Reading a nanobody interface on a VapC45 PIN-like protein

The target is a VapC45 PIN-like domain-containing protein from Actinomycetota.

Its sequence is: MAARFFVDENDLALGKALAAMHDGVVYPGHPELPEVPRRTQDDLWLPVIGERQLVVITRDRRIRYRPVEKRAWVDHRVRGFVLTGTGSQSTTDSLAILERHWSALTALAEERPVGPWMHAVTTGSVREVDLS

The starting nanobody is: QVQLQESGGGLVQAGGSLRLSCAASGNISSFLLAGWYRQAPGKERELVAGIFRNGVTLYADSVKGRFTISRDNAKNTVYLQMNSLKPEDTAVYYCAVLTSPRAFVSPSDAYWGQGTQVTVSS

A model of the two together, with the target as the first chain:
């Protein structure tokens, strides 16, 4: 099964659990993603994720505002979802949010194959982030 | 159908330990997640600890470092070792098995034990 989503190391347990719940989920150190071992810096895995056309899932809500990571996201045409809000305070809460929206997230990934884009995901919503 | 039987609950003083066991009628290693939820009076049921098919474990933040989940596939049993117990851990503890991701958003899709009371006295 070809990988579709990448969960960053901000919450590695989230990535591993989500991979148990759904096909096509990879994370740092995954056997199907040898280019991104554990502890790879963001500016190093973002180009790989863009090249592999993977869709990012991250709990690092501040990635929207950090200039280096934001620039790399845009430059490598990365597509992704950022879990935001108080409802994603634990790995368990994040799994429930992702499962609640899973059909919408996969549909969006299929409908918008060309990045860059980013959506913020909360318990109640999936909303596009302005990357300009 | 999955049948679940919990044991090991009871009354214990703060700082003490208990070990919960849950025997399943099915092959416990094949389920998406096997684990423990708890519900205190007036509160919602919450995941305490779970072990996924691929071996990944999850813990509620409130129990990390104090509780350890494990499984014995030969006995189809999942265990919760509870150390350094606090009065706040007082609850009914439910063994649960999730066979699909839908059970994370729809509790009626999970299999539940009858529950075992854990009471931690100060």
């Amino acid at each position: 099964m070809a990988a579709r989503f990448f969960v960053d190391e901000n919450d590695l347990a989230l990535g591993k659990a989500l991979a148990a719940m759904h096909d096509g989920v990879v994370y740092p150190g995954h056997p199907e993603l040898p280019e991104v071992p554990r502890r790879t810096q963001d500016d190093l895995w973002l180009p790989v994720i863009g090249e592999r056309q993977l869709v990012v899932i991250t709990r690092d809500r501040r990635i929207r505002y950090r200039p280096v990571e934001k620039r790399a996201w845009v430059d490598h045409r990365v597509r992704g979802f950022v879990l935001t809000g108080t409802g994603s305070q634990s790995t368990t809460d994040s799994l429930a949010i992702l499962e609640r929206h899973w059909s919408a997230l996969t549909a969006l990934a299929e409908e918008r194959p060309v990045g860059p884009w980013m959506h913020a995901v909360t318990t109640g919503s999936v909303r596009e982030v302005d990357l300009s | 159908q999955v049948q679940l039987q919990e044991s090991g609950g009871g009354l214990v003083q703060a700082g003490g330990s208990l070990r919960l066991s849950c025997a399943a009628s099915g092959n416990i290693s094949s389920f998406l997640l096997a684990g423990w939820y708890r519900q205190a009076p007036g509160k919602e049921r919450e995941l305490v600890a779970g072990i996924f098919r691929n071996g990944v474990t999850l813990y509620a933040d409130s129990v990390k470092g104090r509780f350890t989940i494990s499984r014995d596939n030969a006995k189809n049993t999942v265990y919760l070792q509870m150390n350094s117990l606090k009065p706040e851990d007082t609850a009914v503890y439910y063994c649960a098995v999730l066979t699909s991701p839908r059970a994370f958003v729809s509790p009626s899709d999970a299999y539940w034990g009858q529950g075992t009371q854990v009471t931690v006295s100060s």

Numbering runs sequentially along each chain, not by an antibody scheme. The site is mostly helical and spans two stretches of the target, Lys16 to His22 and Ser90 to Arg100. Every structure and outcome here is computed, and none is measured. Each variant is made from the best design so far and judged against it.

Problem: With V56W+F104W, does the binder become less sticky toward the target?

Solution: Yes, it is predicted to be less sticky. In CDR2, Trp56 keeps valine's contact with target Lys16 and adds Ala13 and Ala17. In CDR3, Trp104 keeps phenylalanine's contacts with target Met21 and Leu95, adds Thr92, Ala96 and Glu99, and hydrogen-bonds to the Thr92 backbone. However, binder Pro101 loses target Glu99, and binder Val105 trades target Arg100 for Ala96. The bulky rings may displace their neighbours.

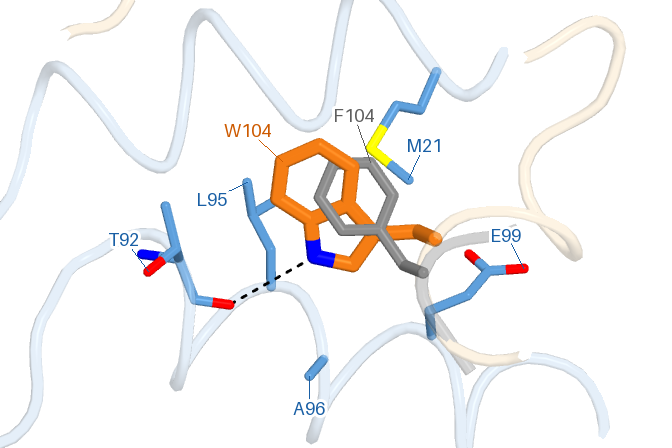
F104W is shown by target Met21, Thr92, Leu95, Ala96 and Glu99, with the old side chain gray, the new orange and target residues blue. Throughout, dashed lines are the polar contacts of just the one model drawn; a bond that most other predictions lack is treated as absent in the text.

Problem: Is R53Q+N54L likely to strengthen binding?

Solution: No, it is predicted to weaken it. In CDR2, Arg53 and Asn54 hydrogen-bond to the target backbone at Ala20 and Lys16, respectively. Neither replacement keeps a lasting contact, so losing these polar links is the probable cost.

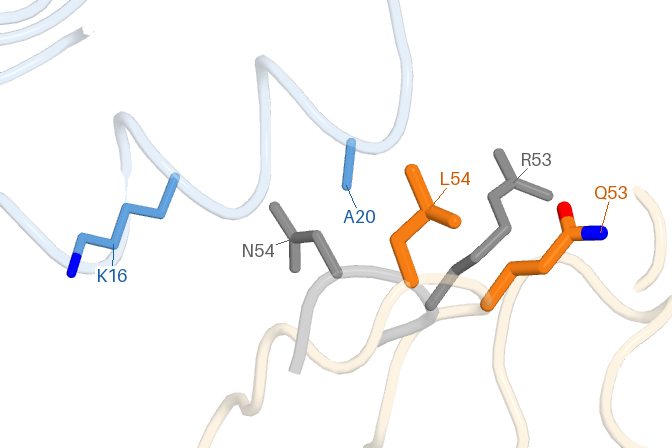
R53Q+N54L is shown by target Lys16 and Ala20.

Problem: What does L32F do to affinity for the target?

Solution: It greatly lowers predicted affinity. Leu32 in CDR1 rests against target Ala20 and Met21, whereas the variant cannot be placed reliably. A rigid ring may not fit there.

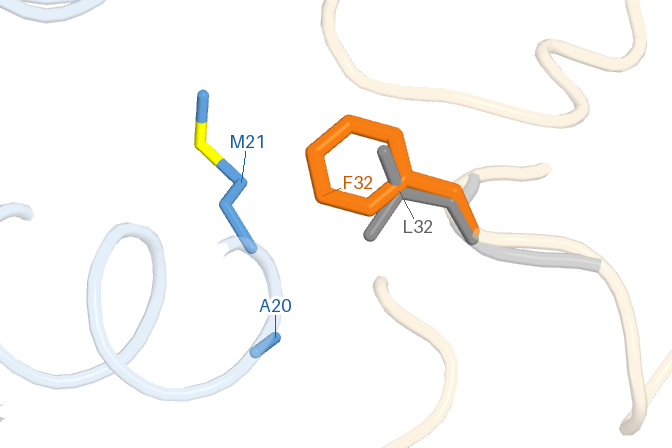
L32F is shown by target Ala20 and Met21.

Problem: Does F52Y+N54I make the binder less sticky?

Solution: Yes, far less in the prediction, with no dependable binding arrangement. Binder Phe52 had covered target Ala17, Ala20 and Met21, while Asn54 bonded to the target's Lys16 backbone. Adding a hydroxyl over a nonpolar patch could hurt, as could removing the amide.

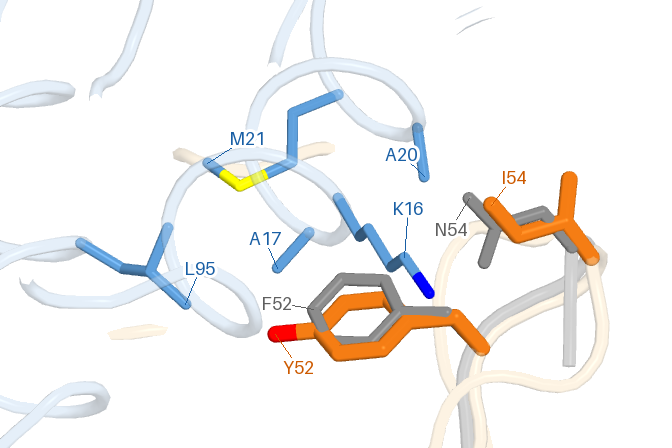
F52Y+N54I is overlaid on the earlier pose, by target Lys16, Ala17, Ala20 and Met21.

Problem: Is A34V likely to strengthen binding?

Solution: Yes, stronger binding is predicted, and A34V is carried forward. Neither residue at this CDR1 position stays in touch with the target, so contacts do not explain the gain. Valine may fill space within the nanobody and steady its loops.

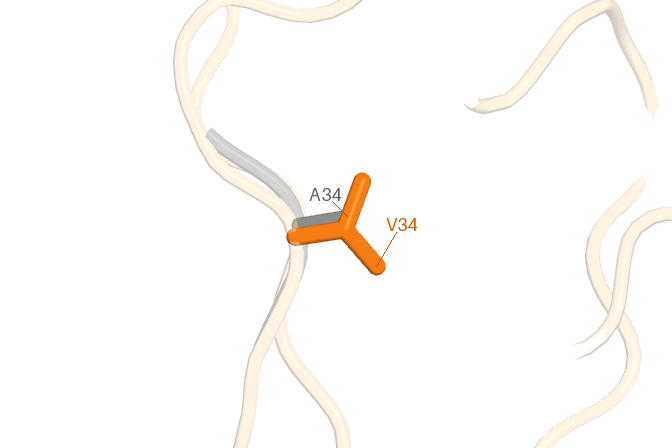
A34V is shown with no target residue near enough to draw.

Problem: What does V56P+R102T do to affinity?

Solution: It sharply lowers computed affinity, leaving the binder's position uncertain. Binder Val56 had leaned on target Lys16, while Arg102 in CDR3 only grazed target Glu99. Proline may distort the CDR2 backbone, though losing a positive charge near the glutamate could also matter.

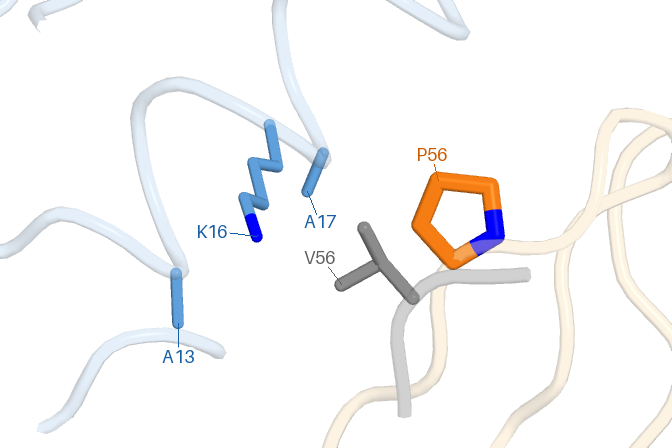
V56P is shown by target Ala13, Lys16 and Ala17.

Problem: With L58Q, does the binder become less sticky?

Solution: Yes, it is modelled as much less sticky. Gln58 in CDR2 keeps leucine's contact with target Thr91 and adds a hydrogen bond to the target's Ala13 backbone. That bond may not repay the cost of drawing an amide out of water and giving up a hydrophobic side chain.

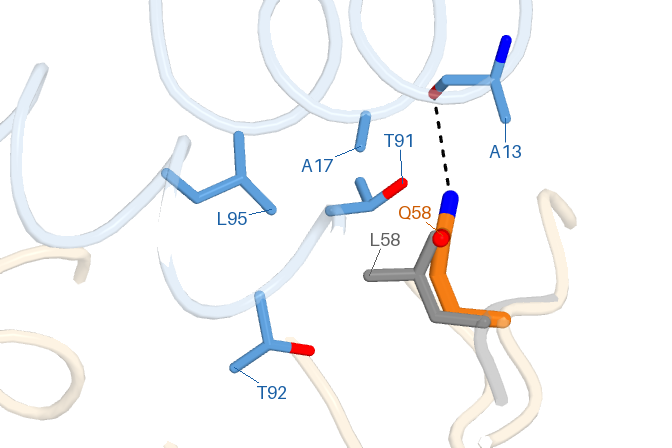
L58Q is shown by target Ala13, Thr91 and Thr92.

Problem: Is F52L+P101G likely to strengthen binding?

Solution: No, much weaker binding is predicted, and no clear pose emerges. Binder Phe52 and Pro101 had both pressed on target Met21, with the proline also meeting His22 and Glu99. Leucine lacks the flat ring and glycine may loosen CDR3, so either could be responsible.

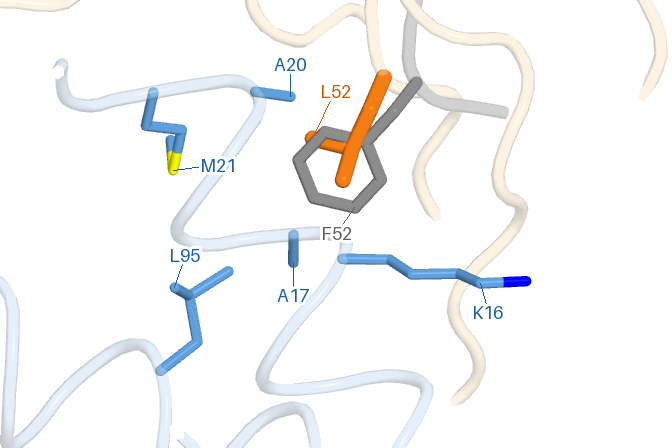
F52L is shown by target Ala17, Ala20 and Met21.

Problem: Can you tell me what P101K+F104V does to affinity?

Solution: It lowers predicted affinity greatly, with no trustworthy placement. Both original binder rings had touched target Met21, and the phenylalanine also reached Leu95. Valine may be too short to span them, while lysine brings charge and flexibility to a largely nonpolar contact.

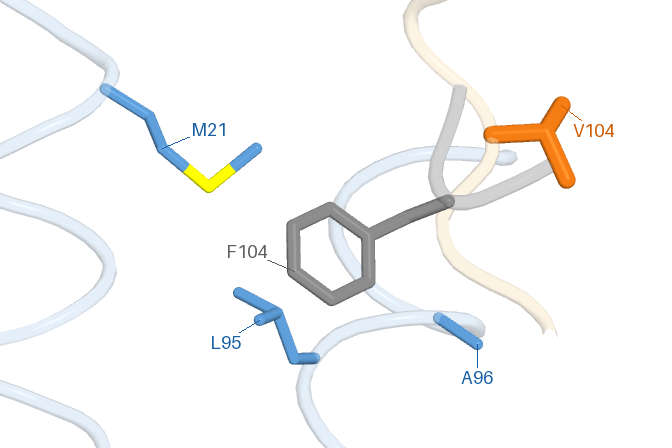
F104V is shown by target Met21, Leu95 and Ala96.

Problem: Does L32A+P101E leave the binder less sticky?

Solution: Yes, far less by computation, and its pose is unresolved. Alanine removes most of the side chain that covered target Ala20 and Met21. Glutamate may be repelled by target Glu99, which proline had touched.

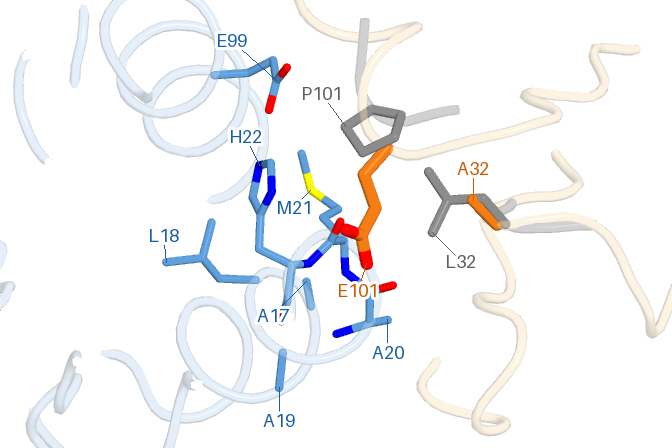
L32A+P101E is overlaid on the earlier pose, by target Ala20, Met21, His22 and Glu99.

Problem: Is L32R+F104M likely to strengthen binding?

Solution: No, it is expected to weaken it severely, and no convincing complex results. Arginine puts a charge where leucine met nonpolar target Ala20 and Met21. Methionine stays hydrophobic but may cover target Met21 and Leu95 less firmly than the ring did.

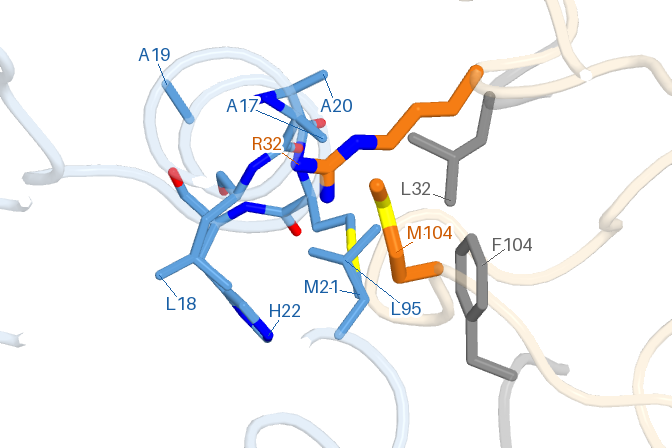
L32R+F104M is overlaid on the earlier pose, by target Ala20, Met21 and Leu95.

Problem: What does P101T+F104L do to affinity?

Solution: It lowers modelled affinity steeply, again without a reliable pose. Threonine and leucine are both uncharged, yet they replace two binder rings that lay against target Met21. Shape and rigidity may matter here, although the two effects cannot be separated.

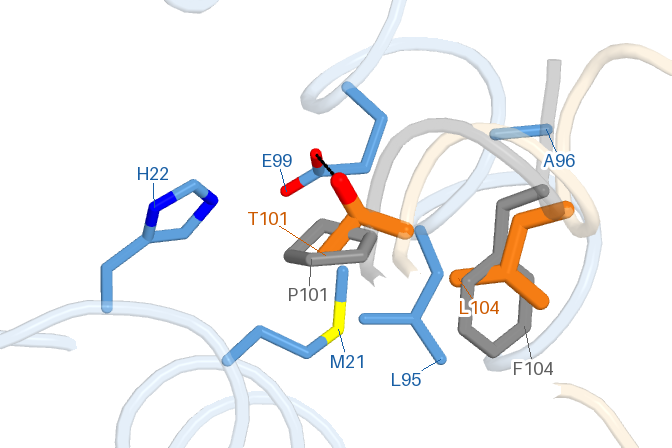
P101T+F104L is shown by target Met21, His22, Leu95 and Glu99.

Problem: With F52Y alone, does the binder become less sticky?

Solution: Yes, it is predicted to be far less sticky, with no settled placement. Only a hydroxyl is added to the ring that lay on target Ala17, Ala20 and Met21. This patch probably offers it neither room nor a partner, and the change could by itself account for the F52Y+N54I result.

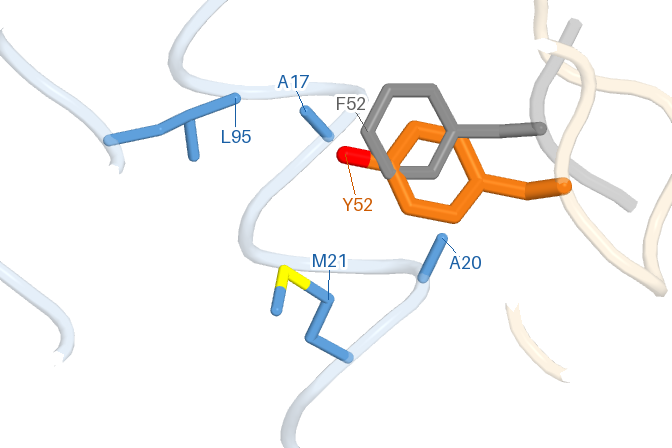
F52Y is shown by target Ala17, Ala20, Met21 and Leu95.

Problem: Is N54D+L58I likely to strengthen binding?

Solution: No, predicted binding is much weaker. Binder Asn54 had bonded to the target's Lys16 backbone and rested on Ala20, but aspartate, lacking the amide's hydrogen-bond donor, merely brushes Ala20. Isoleucine touches target Thr92 where leucine touched Thr91, and binder Leu32 loses target Ala20. Side chains of similar size need not be interchangeable.

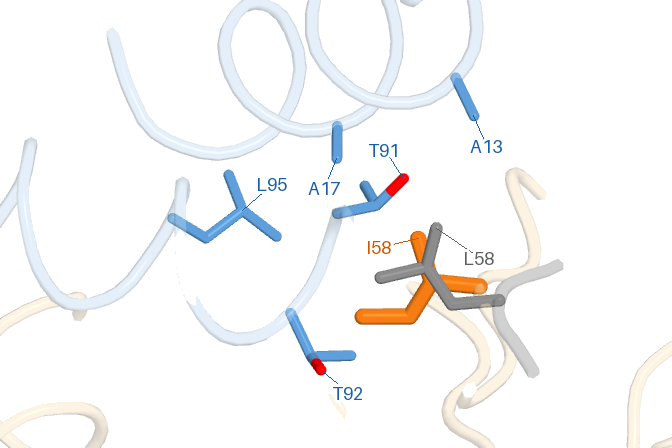
L58I is shown by target Thr91, Thr92 and Leu95.

Problem: What does F104Y+S106N do to affinity?

Solution: It raises predicted affinity, and both changes are kept. Binder Tyr104 retains target Met21 and Leu95, adds Ala96 and hydrogen-bonds to the Thr92 backbone. Position 106 in CDR3 has no lasting contact before or after. Binder Leu58 gains target Thr92, while binder Leu32, Asn54 and Pro101 lose their links to target Ala20, Lys16 and Glu99, respectively. The hydroxyl finding a partner is a plausible cause, but tyrosine is never tested alone.

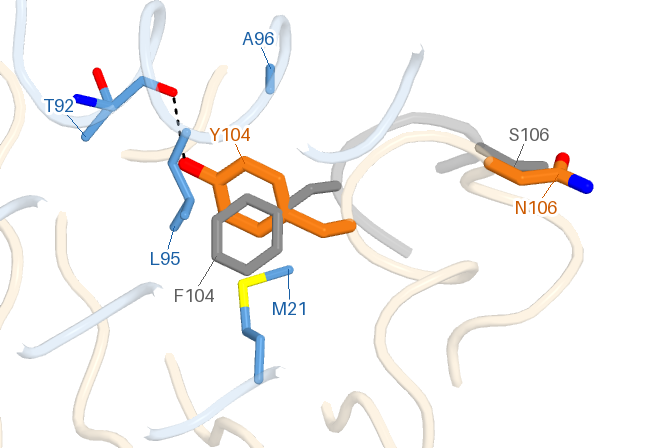
F104Y+S106N is shown by target Met21, Thr92, Leu95 and Ala96.

The best design overall is A34V+F104Y+S106N, predicted to bind far better than the start, with a confidently modelled interface.

Its sequence is: QVQLQESGGGLVQAGGSLRLSCAASGNISSFLLVGWYRQAPGKERELVAGIFRNGVTLYADSVKGRFTISRDNAKNTVYLQMNSLKPEDTAVYYCAVLTSPRAYVNPSDAYWGQGTQVTVSS

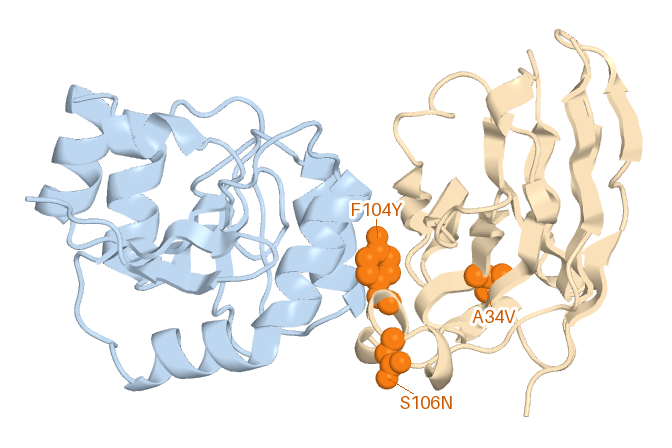
The final complex shows the target in pale blue, the binder in pale orange and the A34V+F104Y+S106N side chains as orange spheres.

What, then, does this target want? The predictions favor a close hydrophobic fit around its Met21, supplied by binder Leu32, Phe52, Pro101 and an aromatic ring at 104. They do best with tyrosine there, reaching the target's Thr92 backbone, accompanied by binder Asn106 and Val34 outside the contact surface. Around this core, nonpolar binder side chains remain: Val56 on target Lys16, Leu58 and framework Leu47 on target Thr92, and Val105 on target Ala96 and Glu99.

Single changes argue against phenylalanine at binder position 32, tyrosine at 52 and glutamine at 58. Paired changes suggest, less firmly, avoiding new charges around target Met21, replacement of binder Pro101, loss of the ring at 104 and disruption of CDR2. Extra contacts or hydrogen bonds alone do not ensure better predicted binding.